# Mutating a nanobody against a Treponema RelE/ParE toxin

An arginine on a strand of the target sits in the middle of this site, where the nanobody's CDR1 and CDR3 backbones both hydrogen-bond to it. The target is a type II toxin-antitoxin system RelE/ParE family toxin from Treponema sp., possibly one domain of it. All structures and binding changes here are computed predictions, not measurements.

Target: MPNTIHYSPEALADMDDTYDYIRFELQNPIAAKNTIDGIRNAIQDLKTLDNIGVKVFLPNGLETAYRFIHFKKYLIFYRQIEHDVFIDRIMHESRDYIRILFGDVIK

Starting nanobody: QVQLVESGGGLVQAEGSLRLSCLVSGDISSLYILGWYRQAPGKQREFVARILFDGDTYYADSVRGRFTISKDNSKKTLYLQMGSLQPEDTAVYYCRLIDLFDYWGQGTQVTVSS

Co-folded model of the target and the binder:
């Protein structure tokens, strides 16, 4: 049975922001489309392949409920719960994802 | 520390109703997933309902239309309104929080008599 993909509102906004940055700030409409298409295609792999992403650990070594997959320099953060895959955030690998994802609960 | 405490279980007649509560204490992120699971004796724990931080809800087919999941952010409480209860709904019901970590409550017993 294939998994069901669910996008958070934040992940959808992240994709829009990524597209807009590449399309308008970098003035590269071809790369903007290719990047978004690539991210969508990478997410589709999660429909049929369980737990293929890299586990997310805190700096102190504790394993979290999160995984990520890559497309180019973008990380796609998700949680898989039974046959449901929740796409939480999508961001460039250079960003401090621990702070962005967990800043409210990590001291 | 995050803690989950279920309440509201009990004995109810078939076709009856119950409302379960789960009090969430501690700090949780803005991307949390809350849900209810249940386990009947000798069976595996199964998904019942899930509510996301943004209010989106999901239900197992066996309870769709009979159960309603909701939350009250001001009281930090997750609810499960169970209607049209049947004997096969008899189980221990568990609150689950999936946030930074995966947390479970200790459960509350629901028994539906025929």
């Amino acid at each position: 049975m294939p998994n069901t993909i669910h996008y958070s509102p934040e992940a959808l906004a992240d994709m829009d922001d990524t597209y807009d940055y590449i399309r308008f700030e970098l003035q590269n409409p071809i790369a903007a489309k290719n990047t978004i298409d690539g991210i969508r295609n990478a997410i589709q792999d999660l429909k049929t392949l369980d737990n293929i992403g890299v586990k997310v650990f805190l700096p102190n070594g504790l394993e979290t409920a999160y995984r990520f997959i890559h497309f180019k320099k973008y990380l796609i953060f998700y949680r898989q719960i039974e046959h449901d895959v929740f796409i939480d955030r999508i961001m460039h690998e250079s960003r401090d994802y621990i702070r962005i994802l967990f800043g409210d609960v990590i001291k | 520390q995050v803690q989950l405490v279920e309440s509201g279980g009990g004995l109810v007649q078939a076709e009856g109703s119950l409302r379960l509560s789960c009090l969430v204490s501690g700090d949780i992120s803005s991307l949390y997933i809350l849900g209810w699971y249940r386990q009947a004796p000798g069976k595996q724990r199964e998904f019942v309902a899930r509510i996301l931080f943004d209010g989106d809800t999901y239900y197992a087919d066996s309870v769709r239309g009979r159960f309603t999941i909701s939350k009250d952010n001001s009281k930090k409480t997750l609810y499960l309104q169970m209607g049209s209860l049947q004997p096969e709904d008899t189980a221990v019901y568990y609150c689950r929080l999936i946030d930074l970590f995966d947390y479970w409550g200790q459960g509350t017993q629901v028994t539906v008599s025929s």

Numbering runs sequentially along each chain and follows no antibody scheme. Each variant is compared with its parent, the best design so far.

## I33L/L100S

The I33L/L100S variant shows far poorer predicted binding. In the parent, binder I33 in CDR1 packs against target R79, I81 and F86. Binder L100 in CDR3 touches target L58, T64, F102, V105 and I106, and its backbone pairs with that of target A65. The variant cannot be placed reliably. One mutation shifts a branch and the other trades a hydrophobe for a small polar group, but their effects cannot be separated here.

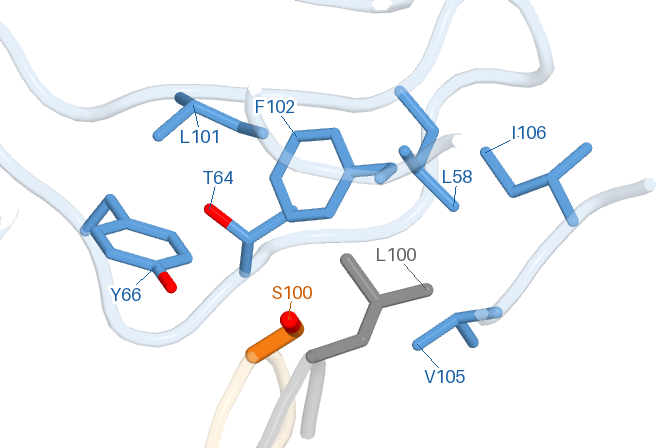
L100S near target L58, T64 and F102, with the old side chain gray, the new one orange and target residues blue. Here and below, any dashes link polar atoms that lie close in one sampled model; only those that persist from model to model count as bonds in the text.

## L31Q

With L31Q, the binder is predicted to perform about like the parent. Position 31 in CDR1 keeps its backbone hydrogen bond to target R79 but loses its contact with target R89. The backbone seems to be the useful part, and the parent stays.

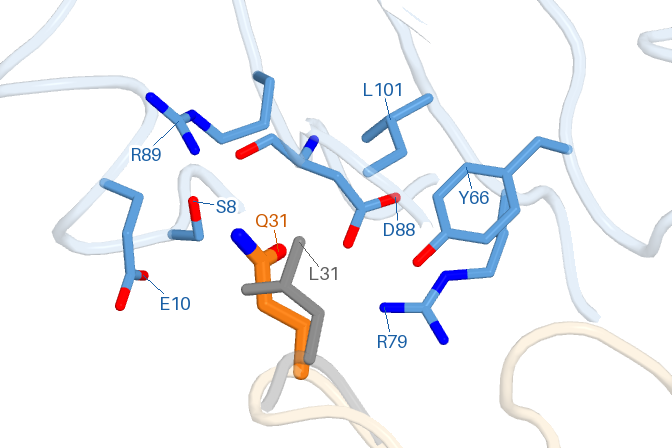
L31Q near target Y66, R79 and R89.

## F101I

F101I is unfavorable for predicted binding. Binder F101 in CDR3 lies against the target loop of L62, E63 and T64, whereas the isoleucine variant has no dependable pose. A broad, flat ring probably covers this loop better than a shorter, branched chain.

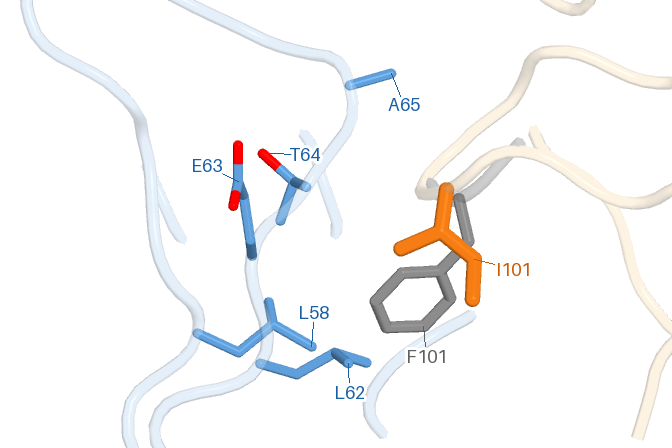
F101I beside target L62, E63 and T64.

## L31V/L52N

Here L31V/L52N sharply lowers predicted binding. In the parent, binder L31 bonds to target R79 through its backbone, and L52 in CDR2 rests on target F86. The variant's placement is uncertain. Asparagine may be too polar for the phenyl ring, or valine may strain the CDR1 backbone; neither is tested alone.

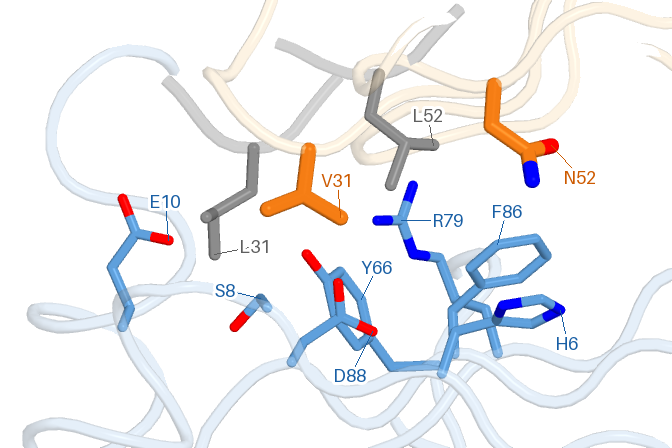
L31V/L52N with target R79 and F86.

## Y58F

The Y58F variant shows better predicted binding. Binder Y58 in CDR2 packs against target H6 and F86 and hydrogen-bonds to H6. Phenylalanine keeps the packing and gives up the bond. The ring appears to be what counts, and the hydroxyl may not repay the cost of shedding its water. Y58F is carried forward.

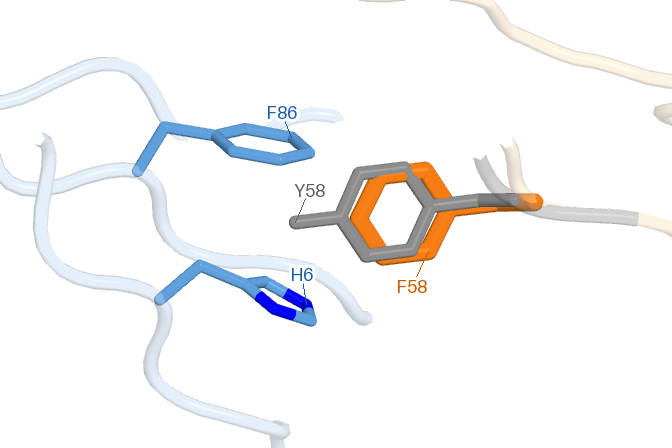
Y58F against target H6 and F86.

## R96H

With R96H, the binder falls far below the parent in predicted binding. Binder R96 in CDR3 forms a salt bridge with target E82, and without it no convincing complex emerges. Histidine is shorter and mostly uncharged at neutral pH, so it likely lacks both the reach and the charge to pair with this carboxylate.

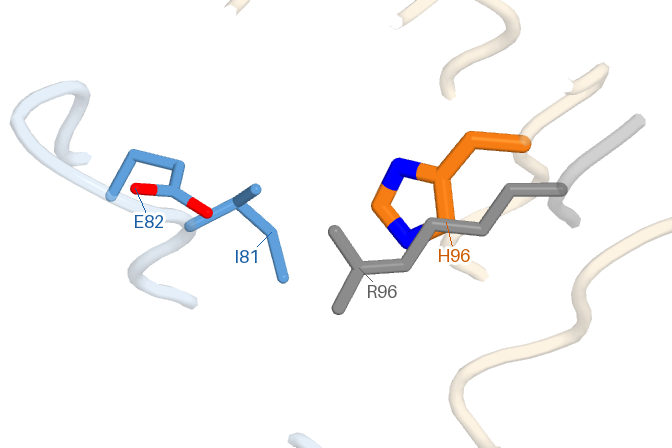
R96H near target I81 and E82.

## F53Y

F53Y is favorable for predicted binding. Binder F53 in CDR2 already leans on E10, in a target helix. Tyrosine keeps that contact and adds a hydrogen bond to it. A charged acceptor plausibly rewards a hydroxyl more than the histidine facing binder position 58 does. F53Y joins the parent.

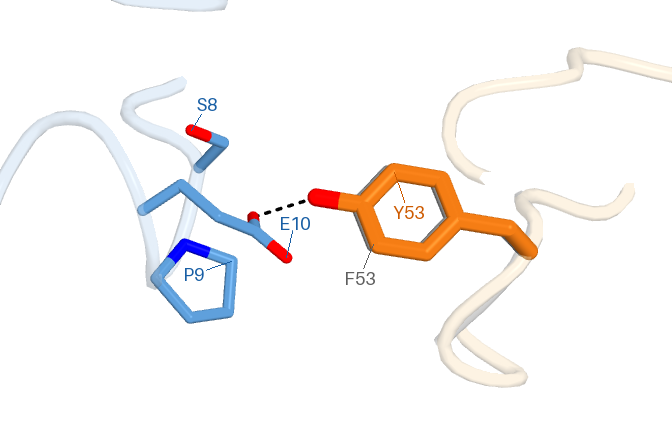
F53Y beside target S8, P9 and E10.

## L31N/Y32W

Here L31N/Y32W raises predicted binding. Binder N31 keeps the backbone hydrogen bond to target R79. Its CDR1 neighbor Y32 only grazes R79, and W32 makes no consistent contact with the target. The contacts do not explain the gain, and neither mutation can be credited alone. Both are carried forward.

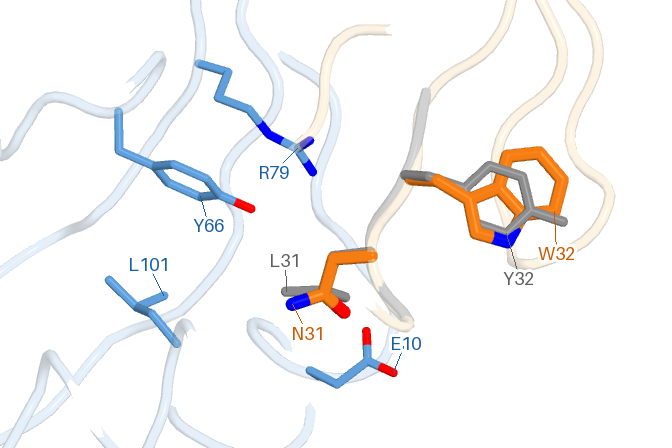
L31N/Y32W near target E10, Y66 and R79.

## R50N

The R50N variant shows much poorer predicted binding. Binder R50 in CDR2 lies along target I81 and F86 and forms salt bridges with target E82 and D84. With asparagine, the pose is unreliable. A short, neutral amide probably replaces neither the arginine's packing nor its charge.

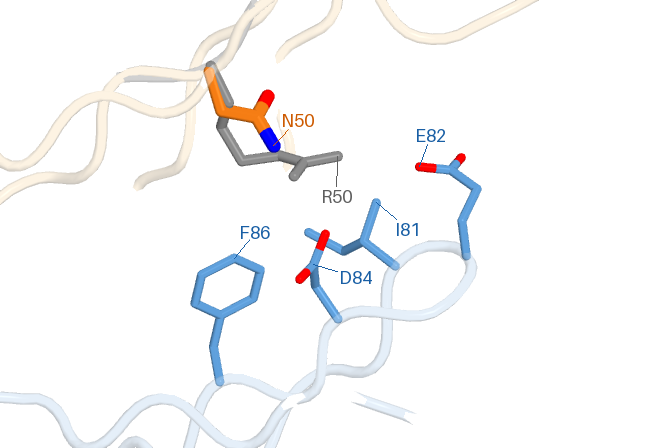
R50N, laid onto the parent's pose, with target I81, E82, D84 and F86.

## L100Y

With L100Y, the binder is predicted to underperform the parent. Tyrosine keeps the backbone pairing with target A65 and the contact with F102, reaches V105 and hydrogen-bonds to D104, but loses target L58 and T64. Elsewhere, binder N31 gains a hydrogen bond to target Y66, and the backbone of binder D99 gains one to R79. These additions do not compensate, perhaps because the large ring cannot settle against T64 as a smaller aliphatic group can.

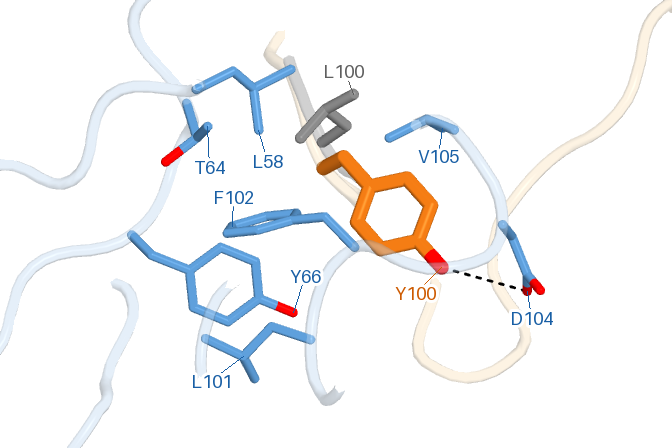
L100Y among target L58, T64, F102, D104 and V105.

## I33L

I33L on its own is strongly unfavorable for predicted binding. Leucine still touches target R79 and F86 but loses I81. CDR2 changes too: binder Y53 trades its packing on target E10 for P9, and binder F58 leaves target F86. Moving one methyl branch seems enough to unsettle the wider interface. This mutation could account for the earlier I33L/L100S result, leaving the serine's effect unknown.

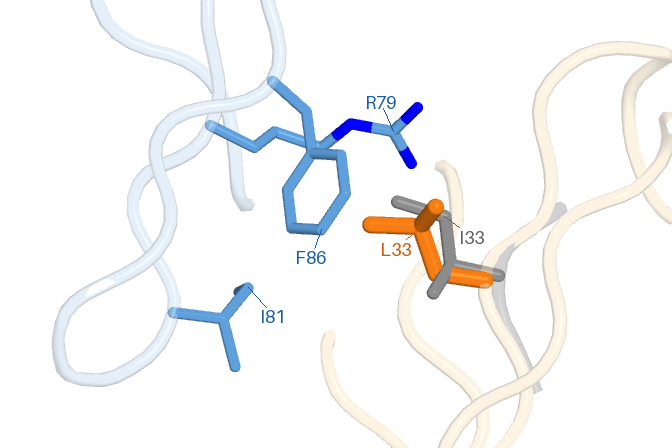
I33L against target R79, I81 and F86.

## I33K

Here I33K greatly lowers predicted binding. The packing of binder I33 on target R79, I81 and F86 gives way to an unresolved pose. Lysine lacks isoleucine's branched shape and would bring a positive charge next to an arginine and a hydrophobic patch, both likely costs.

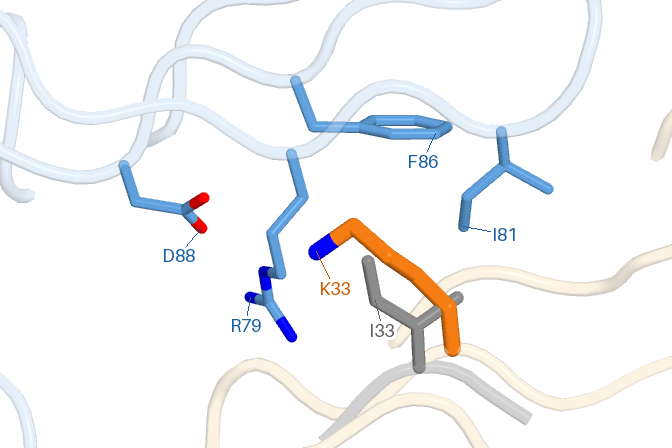
I33K near target R79, I81, F86 and D88.

## R50L

The R50L variant shows far weaker predicted binding, with no trustworthy pose. Leucine could in principle pack on target I81 and F86, but it cannot form arginine's salt bridges with E82 and D84. Taken with R50N, this suggests that position 50 needs length and positive charge together.

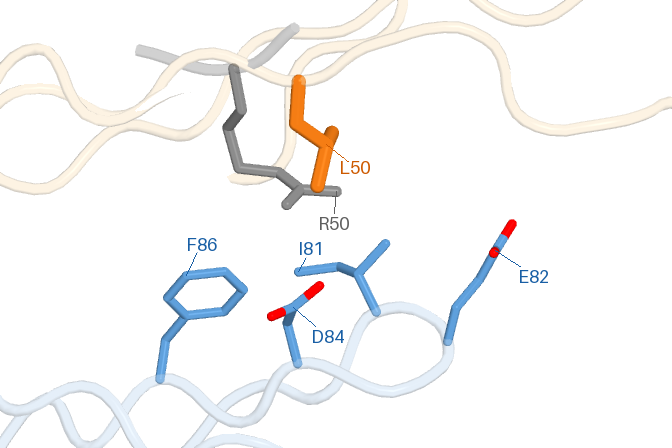
R50L with target I81, E82, D84 and F86.

## I33V/Y53F

With I33V/Y53F, the binder is predicted to underperform the parent by a wide margin. Binder V33 touches target I81 but no longer R79 or F86. Binder F53 loses target E10, hydrogen bond included, and packs on P9, while binder F58 loses target F86. Valine may be too small to span the patch, but Y53F also undoes an earlier gain, so the loss cannot be assigned to valine alone.

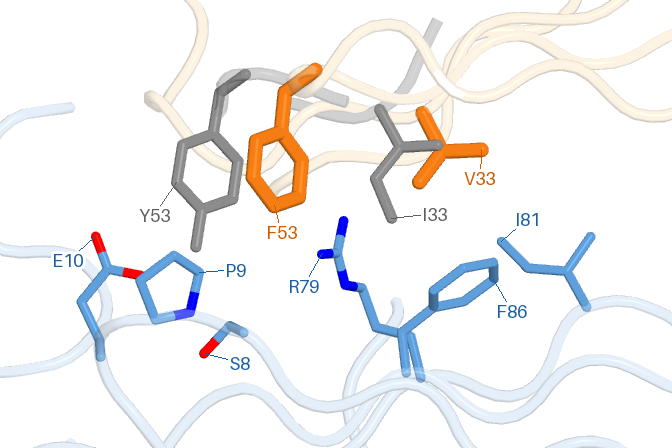
I33V/Y53F with target P9, E10, R79, I81 and F86.

## I98L

I98L is unfavorable for predicted binding. In CDR3, leucine keeps the backbone hydrogen bond to target R79 and the contact with I81, and adds packing on A65 and R79. However, binder R50 and F58 both lose target F86, and binder Y53 stops packing on target E10. The local gain appears to come at the expense of how CDR2 sits.

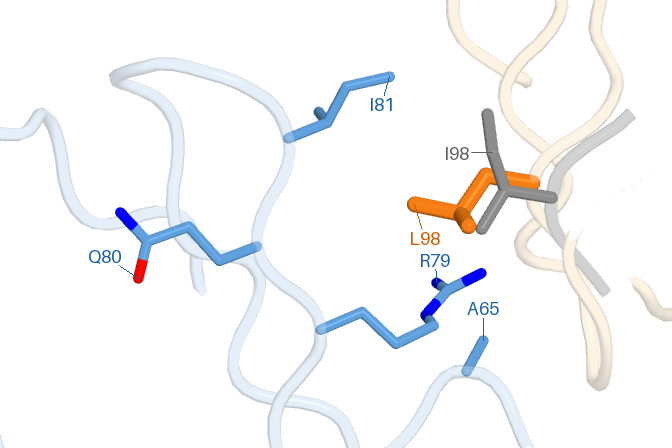
I98L near target A65, R79 and I81.

## L100V

Here L100V raises predicted binding. Valine gives up target L58 but keeps T64, F102 and the backbone pairing with A65. Its branch close to the main chain favors an extended conformation, which may support that pairing, although the contacts alone do not explain the gain. L100V is kept.

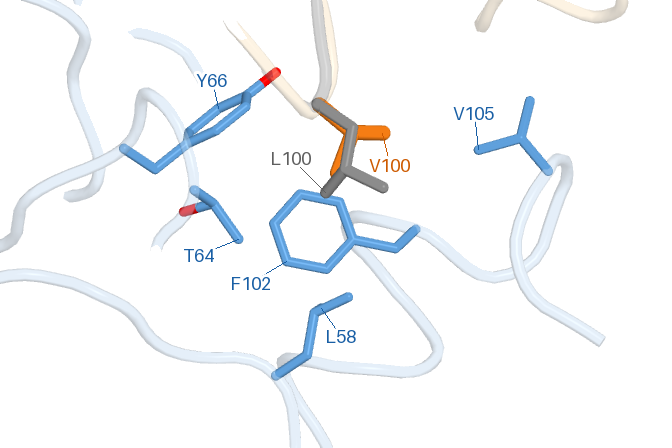
L100V among target L58, T64 and F102.

## The resulting design

The best design carries L31N/Y32W/F53Y/Y58F/L100V. Its predicted binding is far better than that of the starting nanobody, and its interface is modelled with confidence.

Final nanobody: QVQLVESGGGLVQAEGSLRLSCLVSGDISSNWILGWYRQAPGKQREFVARILYDGDTFYADSVRGRFTISKDNSKKTLYLQMGSLQPEDTAVYYCRLIDVFDYWGQGTQVTVSS

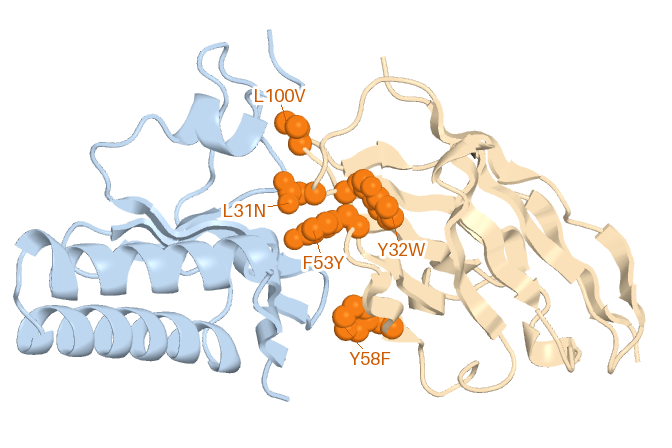
The final complex, with the target pale blue, the binder pale orange and side chains that differ from the start as orange spheres.

## What the predictions favor

At the center, the target's R79, I81 and F86 favor isoleucine at binder position 33, and isoleucine also does better than leucine at 98. Binder positions 31 and 98 hold R79 through their backbones, and 31 accepts a polar side chain. The acidic target residues call for long, positive partners: binder R50 for E82 and D84, and R96 for E82, which framework Y37 also hydrogen-bonds.

In CDR2, the predictions favor phenylalanine at 58 against target H6 and F86, and tyrosine at 53 for target E10. Binder L52 also rests on F86, though it is never varied alone. In CDR3, they favor compact valine at 100, against target T64 and F102, and an aromatic ring at 101 over the target's L62 to T64 loop.

The changes to avoid are removing either arginine, reshaping or charging position 33, and placing a bulky ring at 100. Extra contacts at one position do not ensure a better prediction, especially when packing on target F86 is lost elsewhere.